# A nanobody against integration host factor subunit beta

The target is the beta subunit of integration host factor from Bacteroidia, a member of a family of DNA-bending proteins.

Target sequence: MTKADLVYAISEKTGLDKRTVLNIVEAFMETVKDSLADEKNVYLRGFGSFILKKRAQKTGRNITRNTTLIIPEHNIPAFKPSKEFSQLVK

Starting nanobody: QVQLVESGGGLVQPGGSLRLSCAASGIDFRRSDAGWYRQAPGKQRELVARSTGREFTNYADSVKGRFTISRDNDKSTVYLQMNSLKPEDTAVYYCNIEYWNRARDTVDESWGQGTQVTVSS

Co-folded model of the target and the binder:
């Protein structure tokens, strides 16, 4: 399912024109990204949460160059489904 | 390339009927929003009727009960059935299609050239 398909499906459910639906979908995505970039989770009851997870520092080896690679600790975005959502797809 | 071909306008007496057609090509018409707008001389273009999704229509208050928008997805055509026409319905009627532009991954729109509807004694 693409963004176009999602916009179509929401337009069918709501009766809103696809331009309006597209603007809302894109604003939702930007708002979630901005919130996580500001280290603020997004909680949607009955759906799930957009959160940050920390990835531990990793050390690797460049076998070709015989050198050490360091991947520093960093945040990654993640989605934590609600119980209702997890049971729906089960 | 998106192309819109409008037809069905003309001169009609008050109380008469007309059916406007707008045939679209170069788009995914089934997934498009279609509508009719009109513009009288010296006035702003105004919404007449709009079809969004498979089951949703909107009408200007001035035309409710008299005009009906419909679609034939197999012919990629949107229609406006205009009944009980009044002199104040006199205007150029424009087809509008809002469609998904795959190259830009966004909604674009296209307008027909317009068709004259004149309601006069």
């Amino acid at each position: 399912m693409t963004k176009a398909d999602l916009v179509y499906a929401i337009s069918e459910k709501t009766g809103l024109d696809k331009r309006t639906v597209l603007n809302i979908v894109e604003a939702f995505m930007e708002t979630v990204k901005d919130s996580l970039a500001d280290e603020k989770n997004v909680y949607l009851r009955g759906f799930g949460s957009f959160i940050l997870k920390k990835r531990a520092q990793k050390t690797g080896r460049n076998i070709t160059r015989n050198t050490t690679l360091i991947i520093p600790e960093h945040n990654i975005p993640a989605f934590k489904p609600s119980k209702e959502f997890s049971q729906l797809v089960k | 390339q998106v192309q819109l071909v409008e037809s069905g306008g003309g001169l009609v007496q008050p109380g008469g009927s007309l059916r406007l057609s707008c045939a679209a090509s170069g788009i995914d018409f089934r997934r498009s929003d279609a509508g009719w707008y009109r513009q009288a001389p010296g006035k702003q273009r105004e919404l007449v009727a709009r079809s969004t999704g498979r089951e949703f229509t909107n009408y200007a208050d001035s035309v409710k009960g008299r005009f009906t928008i419909s679609r034939d997805n197999d012919k990629s055509t949107v229609y406006l059935q205009m009944n009980s026409l009044k002199p104040e319905d006199t205007a150029v009627y424009y087809c509008n299609i809002e469609y998904w532009n795959r190259a830009r991954d966004t909604v674009d729109e296209s307008w027909g050239q317009g068709t004259q509807v004149t309601v006069s004694s």

The site lies near the target's N-terminus. Its helices contribute Lys3, Ala4, Val7, Tyr8, Ser11, Glu12, Lys18, Arg19 and Leu22, and a connecting loop adds Gly15 and Asp17. Numbering is sequential along each chain and follows no antibody scheme.

In the starting binder, Arg31 and Asp33 of CDR1 form salt bridges with target Asp5 and Lys18, respectively. CDR2 lays Thr52 and Phe56 along the target's loop, while CDR3 puts Trp100 against target Lys3, Ala4, Val7 and Leu22.

All structures and binding effects here are computed, with nothing measured at the bench. Each mutant is built from and compared with the current lead, initially the starting design.

## 1. F56L/E98W/D108N

With F56L/E98W/D108N, the binder's predicted hold on the target loosens sharply. In the lead, Phe56 rests on target Lys13, Thr14 and Gly15, while in CDR3 Glu98 pairs with target Arg19 and Asp108 only grazes it. The mutant cannot be placed reliably, so we cannot tell which substitution is responsible.

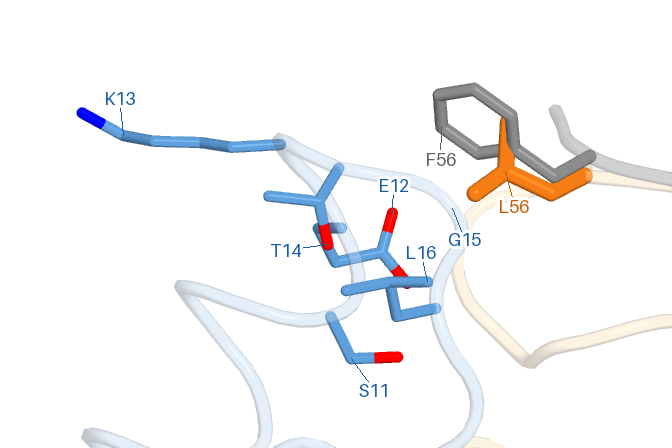
F56L laid onto the lead's pose near target Lys13 to Gly15, with the old side chain gray, the new one orange and target residues blue. Dashes in these pictures mark polar contacts in a single prediction; the discussion ignores those that don't recur across predictions.

## 2. T52I/F56H/E98F

If T52I/F56H/E98F is made, the nanobody is expected to bind worse. Its Thr52 hydrogen-bonds to the backbone of target Gly15 and lies against Leu16 and Asp17. Isoleucine has no hydroxyl for that bond, but the ring at 56 and the charge at 98 change too, and no dependable pose emerges to suggest a culprit.

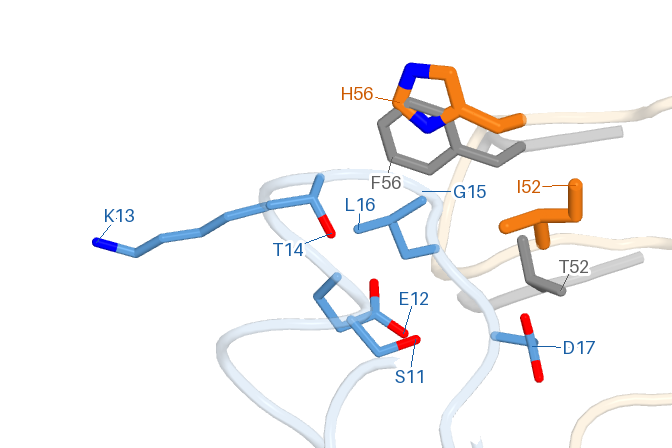
F56H and T52I overlaid on the lead's pose along target Ser11 to Asp17.

## 3. D33E/R54L/D105S

Spanning all three CDRs, D33E/R54L/D105S greatly weakens predicted binding. Binder Asp33 engages both the charge and the backbone of target Lys18, Arg54 bonds through its backbone to target Glu12, and Asp105 pairs with target Lys3. A longer acid at 33 or the missing charge at 105 might upset this network, though the mutant's own contacts are uncertain.

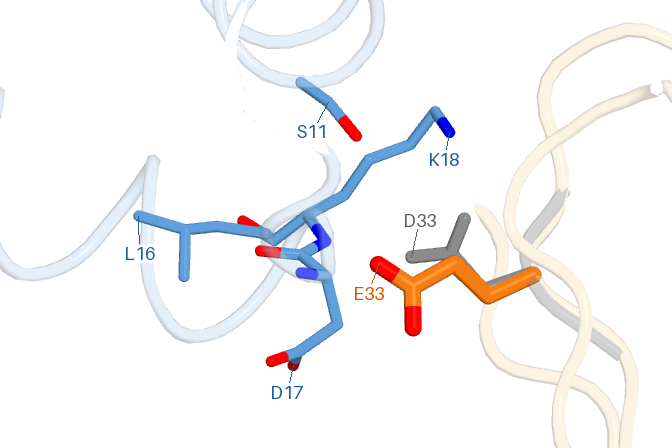
D33E overlaid on the lead's pose beside target Asp17 and Lys18.

## 4. G53D/R54W/T106P

With G53D/R54W/T106P, the modelled grip is far looser. Gly53 in CDR2 skims target Glu12 and Lys18, and Thr106 in CDR3 skims target Leu22. Without a settled pose I can only suggest causes: an acid near target Glu12, a bulky ring at 54, or proline restricting the CDR3 backbone.

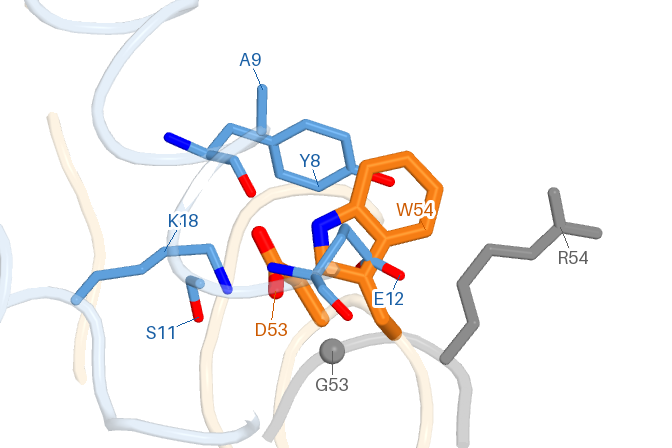
R54W and G53D overlaid on the lead's pose near target Tyr8, Glu12 and Lys18.

## 5. F56Y

If F56Y is made, the nanobody is predicted to bind about equally well. Tyrosine keeps the packing against target Thr14 and Gly15 and adds a hydrogen bond to the backbone of target Lys13. The binder's Asp105 backbone also gains a bond to target Lys3. These bring no clear benefit, perhaps because exposed polar groups are already satisfied by water, and the lead keeps Phe56.

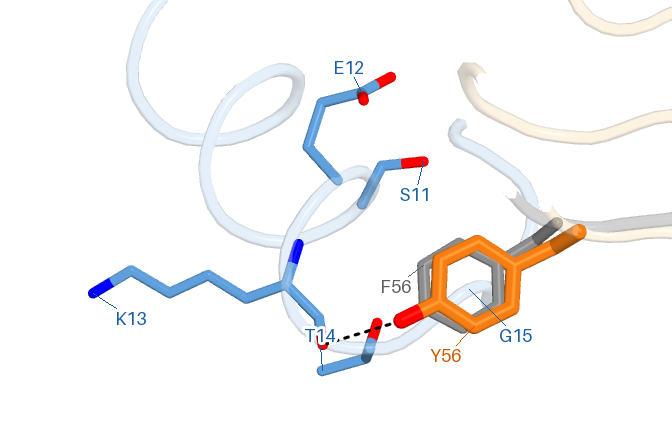
F56Y beside target Lys13, Thr14 and Gly15.

## 6. D33L

In CDR1, D33L weakens predicted binding. Leucine removes a negative charge close to target Asp17, but it cannot reproduce the salt bridge or hydrogen bond to target Lys18, and the mutant has no well-defined placement. I infer that the Lys18 interactions are worth more than the neighbouring repulsion costs.

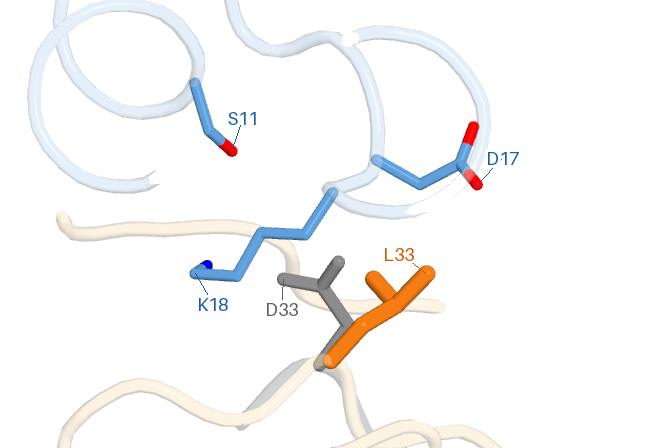
D33L overlaid on the lead's pose near target Ser11, Asp17 and Lys18.

## 7. F56I

With F56I, the computed hold loosens. The new contacts are unclear, but the tolerance of tyrosine offers a clue. A flat ring probably lies better than a branched aliphatic chain on the target's loop, where Gly15 leaves the backbone accessible.

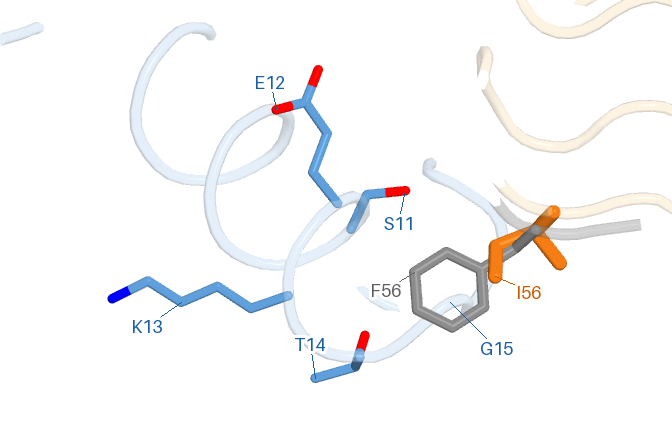
F56I beside target Ser11 to Gly15.

## 8. T52I

If T52I is made alone, the nanobody is expected to bind far worse. Isoleucine retains threonine's branching but replaces its hydroxyl with an ethyl group, and the binder no longer docks convincingly. Loss of the hydrogen bond to target Gly15, crowding against the loop, or both could explain this.

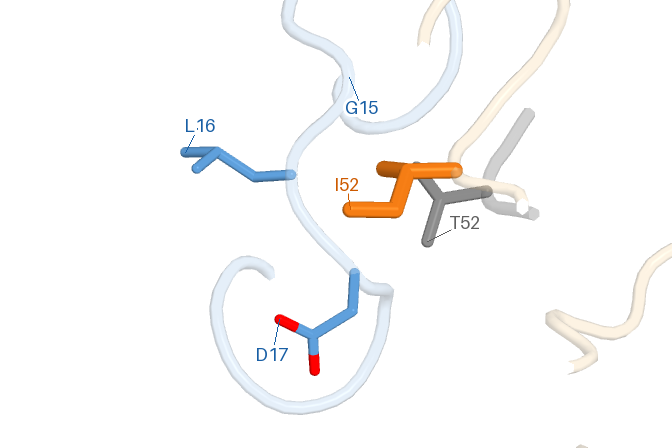
T52I overlaid on the lead's pose against target Gly15, Leu16 and Asp17.

## 9. R30L

The CDR1 substitution R30L leaves predicted binding essentially as it is. Binder Arg30 only brushes target Tyr8, and leucine makes no persistent contact, so this position looks peripheral. The neighbouring Arg31 gains a backbone hydrogen bond to target Lys18 without evident benefit, and the substitution is not kept.

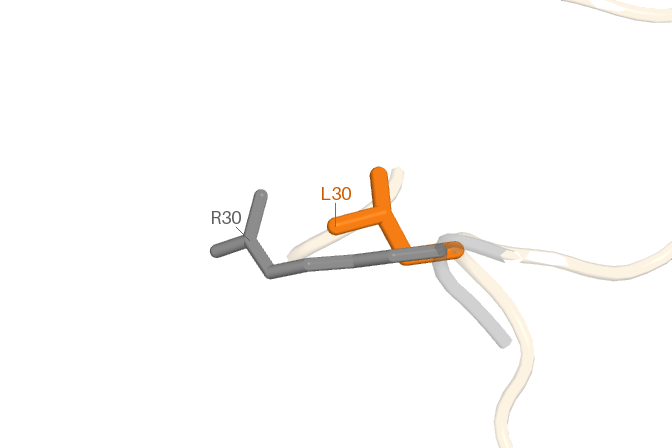
R30L, with no target residue near enough to be drawn.

## 10. T52I/E55S/A103E

With T52I/E55S/A103E, the predicted hold slackens greatly. Neither Glu55 in CDR2 nor Ala103 in CDR3 consistently touches the target in the lead, and the mutant's position is unresolved. T52I was very damaging alone and could account for this, so we learn little about its companions.

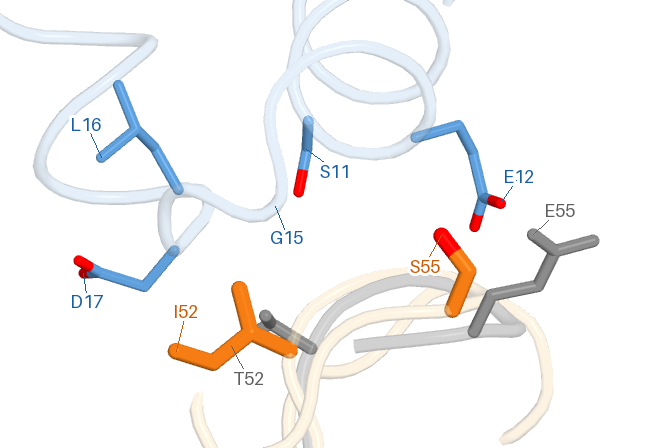
T52I and E55S overlaid on the lead's pose near target Glu12, Gly15 and Asp17.

## 11. R54Y

If R54Y is made, the nanobody is predicted to bind worse. Arg54 in CDR2 bonds to target Glu12 through its backbone, which tyrosine could also do, so that contact does not explain the loss. A positive charge near the glutamate may help, but there is no trustworthy mutant pose to check. The starting design remains the lead.

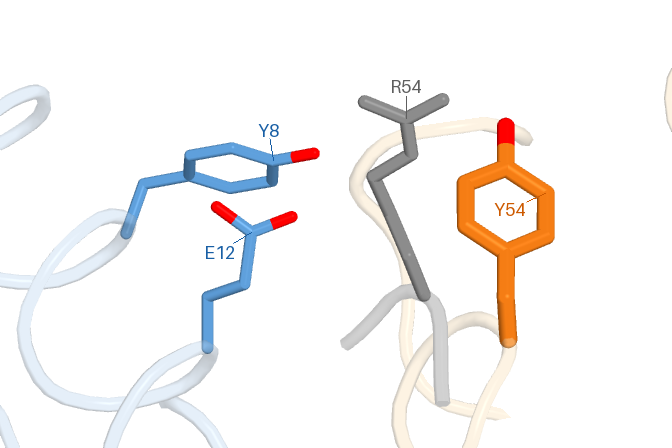
R54Y near target Tyr8 and Glu12.

## 12. R31W/F56H/E98F

With a substitution in each CDR, R31W/F56H/E98F greatly strengthens predicted binding and becomes the current lead. Binder Arg31 had paired with target Asp5 and leaned on Tyr8. Trp31 gives up that salt bridge, spreads across target Val7, Tyr8 and Lys18, and hydrogen-bonds to the backbone of target Ala4. Its own backbone bonds to Lys18. An indole seems well suited here, offering a broad nonpolar face with a donor at its edge.

Binder His56 keeps a ring on target Gly15 and bonds to the backbone of target Glu12. Phe98 sacrifices the salt bridge to target Arg19, but removes an acid near target Asp17 and packs against both residues.

Elsewhere, binder Arg50 gains a salt bridge to target Asp17, the Asp105 backbone bonds to target Lys3, and Trp100 loses contact with target Val7. Broader packing and less repulsion are plausible reasons for the gain, but no single substitution can be credited.

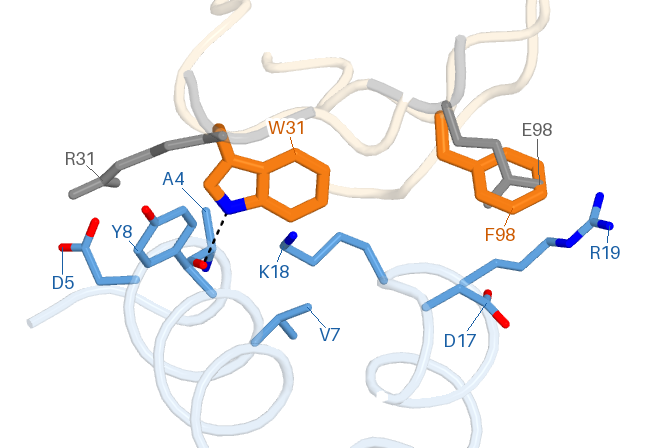
R31W and E98F among target Ala4, Val7, Tyr8, Asp17, Lys18 and Arg19.

## 13. T52I

With T52I in the new lead, the modelled hold again loosens sharply. Here binder Thr52 bonds to target Gly15 through its side chain and to target Ser11 and Lys18 through its backbone. The mutant finds no reliable seat, suggesting that the new aromatic contacts cannot compensate for disturbing this fit.

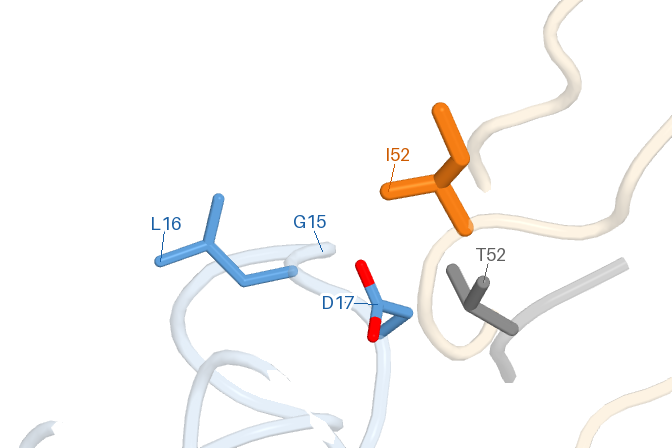
T52I overlaid on the lead's pose beside target Gly15 to Asp17.

## 14. W31R/T52I/H56Y

If W31R/T52I/H56Y is made, binding is expected to be far worse. The binder loses the indole covering target Val7 and Tyr8, the hydroxyl bonded to target Gly15, and the histidine bonded to target Glu12. Its new arrangement is uncertain, and since T52I alone does great harm, this does not tell us what Trp31 or His56 is worth.

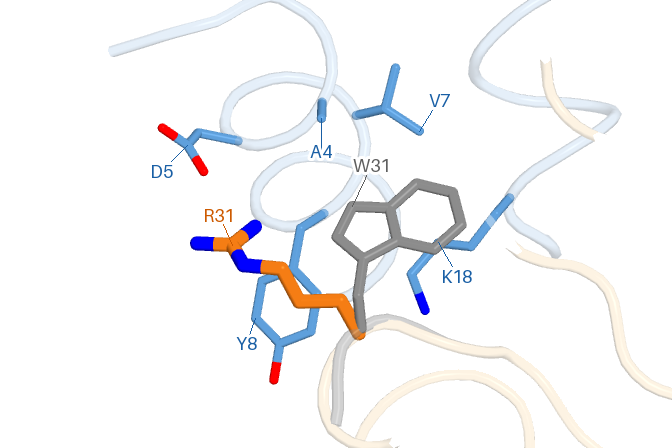
W31R overlaid on the lead's pose near target Ala4, Asp5, Val7 and Tyr8.

## 15. D105E

In CDR3, D105E leaves computed binding about the same. The longer acid still pairs with target Lys3, although the backbone bond to that lysine goes, as does the one from binder Arg54 to target Glu12. The flexible lysine apparently accommodates either acid. The lead keeps Asp105.

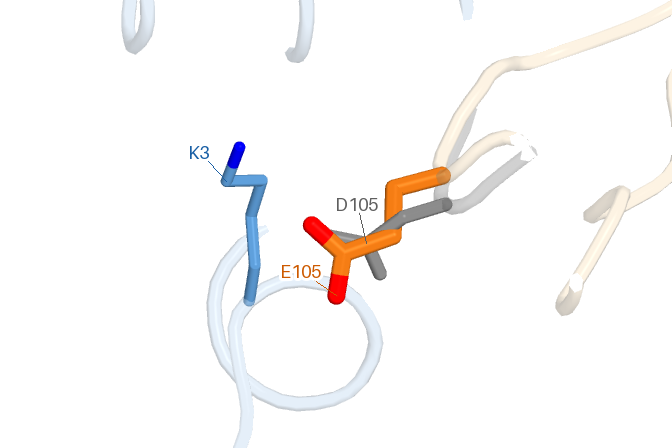
D105E beside target Lys3.

## 16. T52E

With T52E, the predicted grip becomes much weaker. Glutamate cannot donate threonine's hydrogen bond to target Gly15, and it would bring a negative charge toward target Asp17, though its actual placement is unclear. Both a nonpolar and a charged replacement fare badly, which points to a need for small size, a hydroxyl, or both.

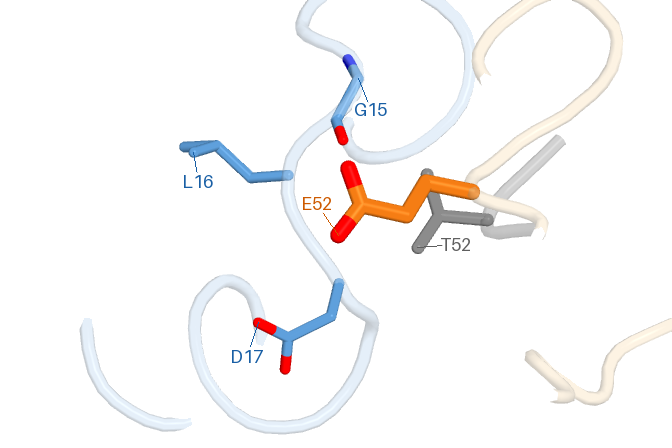
T52E overlaid on the lead's pose against target Gly15, Leu16 and Asp17.

## 17. G53P/W100K/T106I

If G53P/W100K/T106I is made, the nanobody is predicted to bind far worse. Its Trp100 covers target Lys3, Ala4 and Leu22, whereas Gly53 and Thr106 make only glancing contact. Lysine would strip away that cover and put a like charge near target Lys3. Proline could also distort CDR2, and the poorly defined complex leaves the cause open.

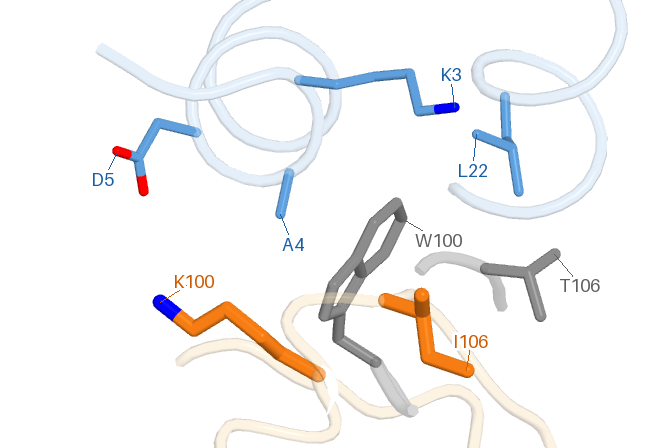
W100K and T106I near target Lys3, Ala4 and Leu22.

## 18. V107G

The CDR3 substitution V107G strengthens predicted binding and is carried into the lead. Valine lay against target Lys18, Arg19 and Leu22, while glycine merely grazes Leu22. Binder Phe98 shifts its packing from target Asp17 to Lys18, and the salt bridges from binder Arg50 to target Asp17 and from binder Asp105 to target Lys3 disappear.

These changes are mostly losses and do not readily explain the gain. Removing valine may give Phe98 room to settle or let CDR3 relax.

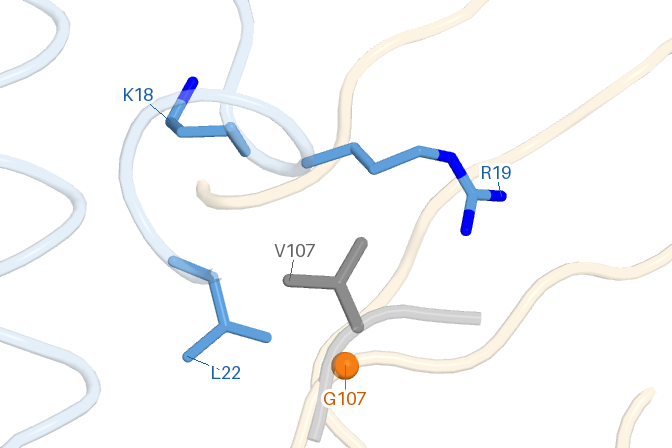
V107G beside target Lys18, Arg19 and Leu22.

## 19. R30Y/D33R/G53R

With R30Y/D33R/G53R, the computed hold loosens greatly, and the lead stands. Binder Arg30 and Gly53 only brush target Tyr8 and Glu12, respectively, but D33R reverses the charge facing target Lys18. That is a likely cause given the D33L result. With no credible pose, crowding from arginine at 53 remains possible too.

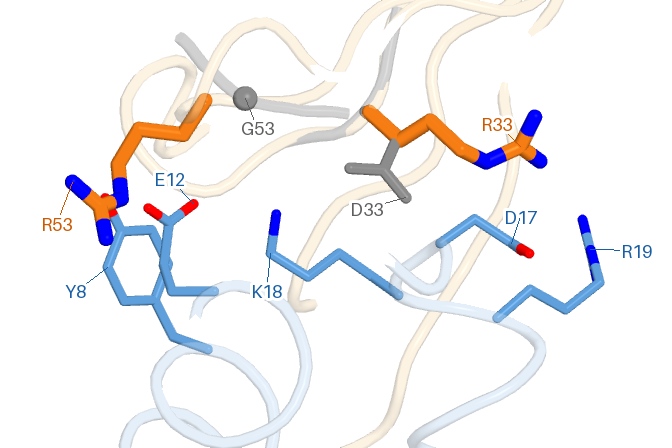
D33R and G53R overlaid on the lead's pose near target Glu12, Asp17 and Lys18.

## What this target wants from a binder

The best design overall carries R31W/F56H/E98F/V107G. It is predicted to bind far better than the start, with moderate confidence in the modelled interface.

Final sequence: QVQLVESGGGLVQPGGSLRLSCAASGIDFRWSDAGWYRQAPGKQRELVARSTGREHTNYADSVKGRFTISRDNDKSTVYLQMNSLKPEDTAVYYCNIFYWNRARDTGDESWGQGTQVTVSS

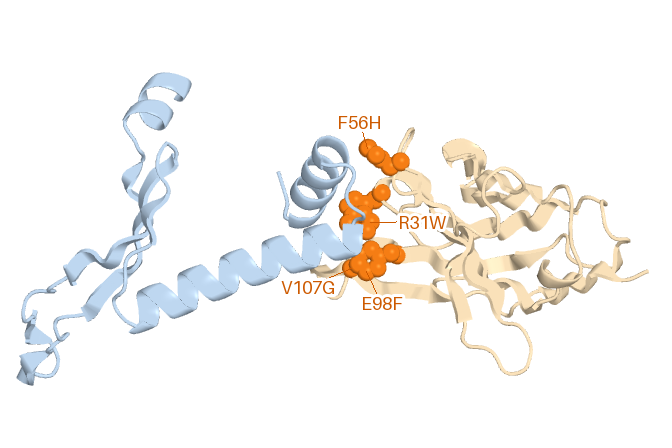
The whole final complex, with the target pale blue, the binder pale orange and side chains that differ from the start as orange spheres.

The predictions favor a polar core with aromatic packing around it. The clearest preferences are for aspartate at binder position 33, engaging target Lys18, and threonine at 52, fitted against target Asp17. In the final complex Thr52 keeps its backbone bond to target Lys18 but no longer shows the Gly15 bond, so its compact shape may matter as much as its hydroxyl.

Around these, binder Trp31 covers target Val7, Tyr8 and Lys18, Phe98 lies on target Lys18, Arg19 and Leu22, and Trp100 covers target Lys3, Ala4 and Leu22. Position 56 appears to prefer a flat ring over target Gly15. The benefit of Trp31, His56 and Phe98 is predicted only as a set. In CDR3, glycine is favored over valine at 107 with Phe98 present, either acid served at 105 when compared, and Glu109 pairs with target Arg19.

The predictions argue against isoleucine or glutamate at 52, loss of the acid at 33, a branched aliphatic chain at 56 and tyrosine at 54. Replacing binder Gly53 or Trp100 also looks risky, although those changes were tried only in combinations.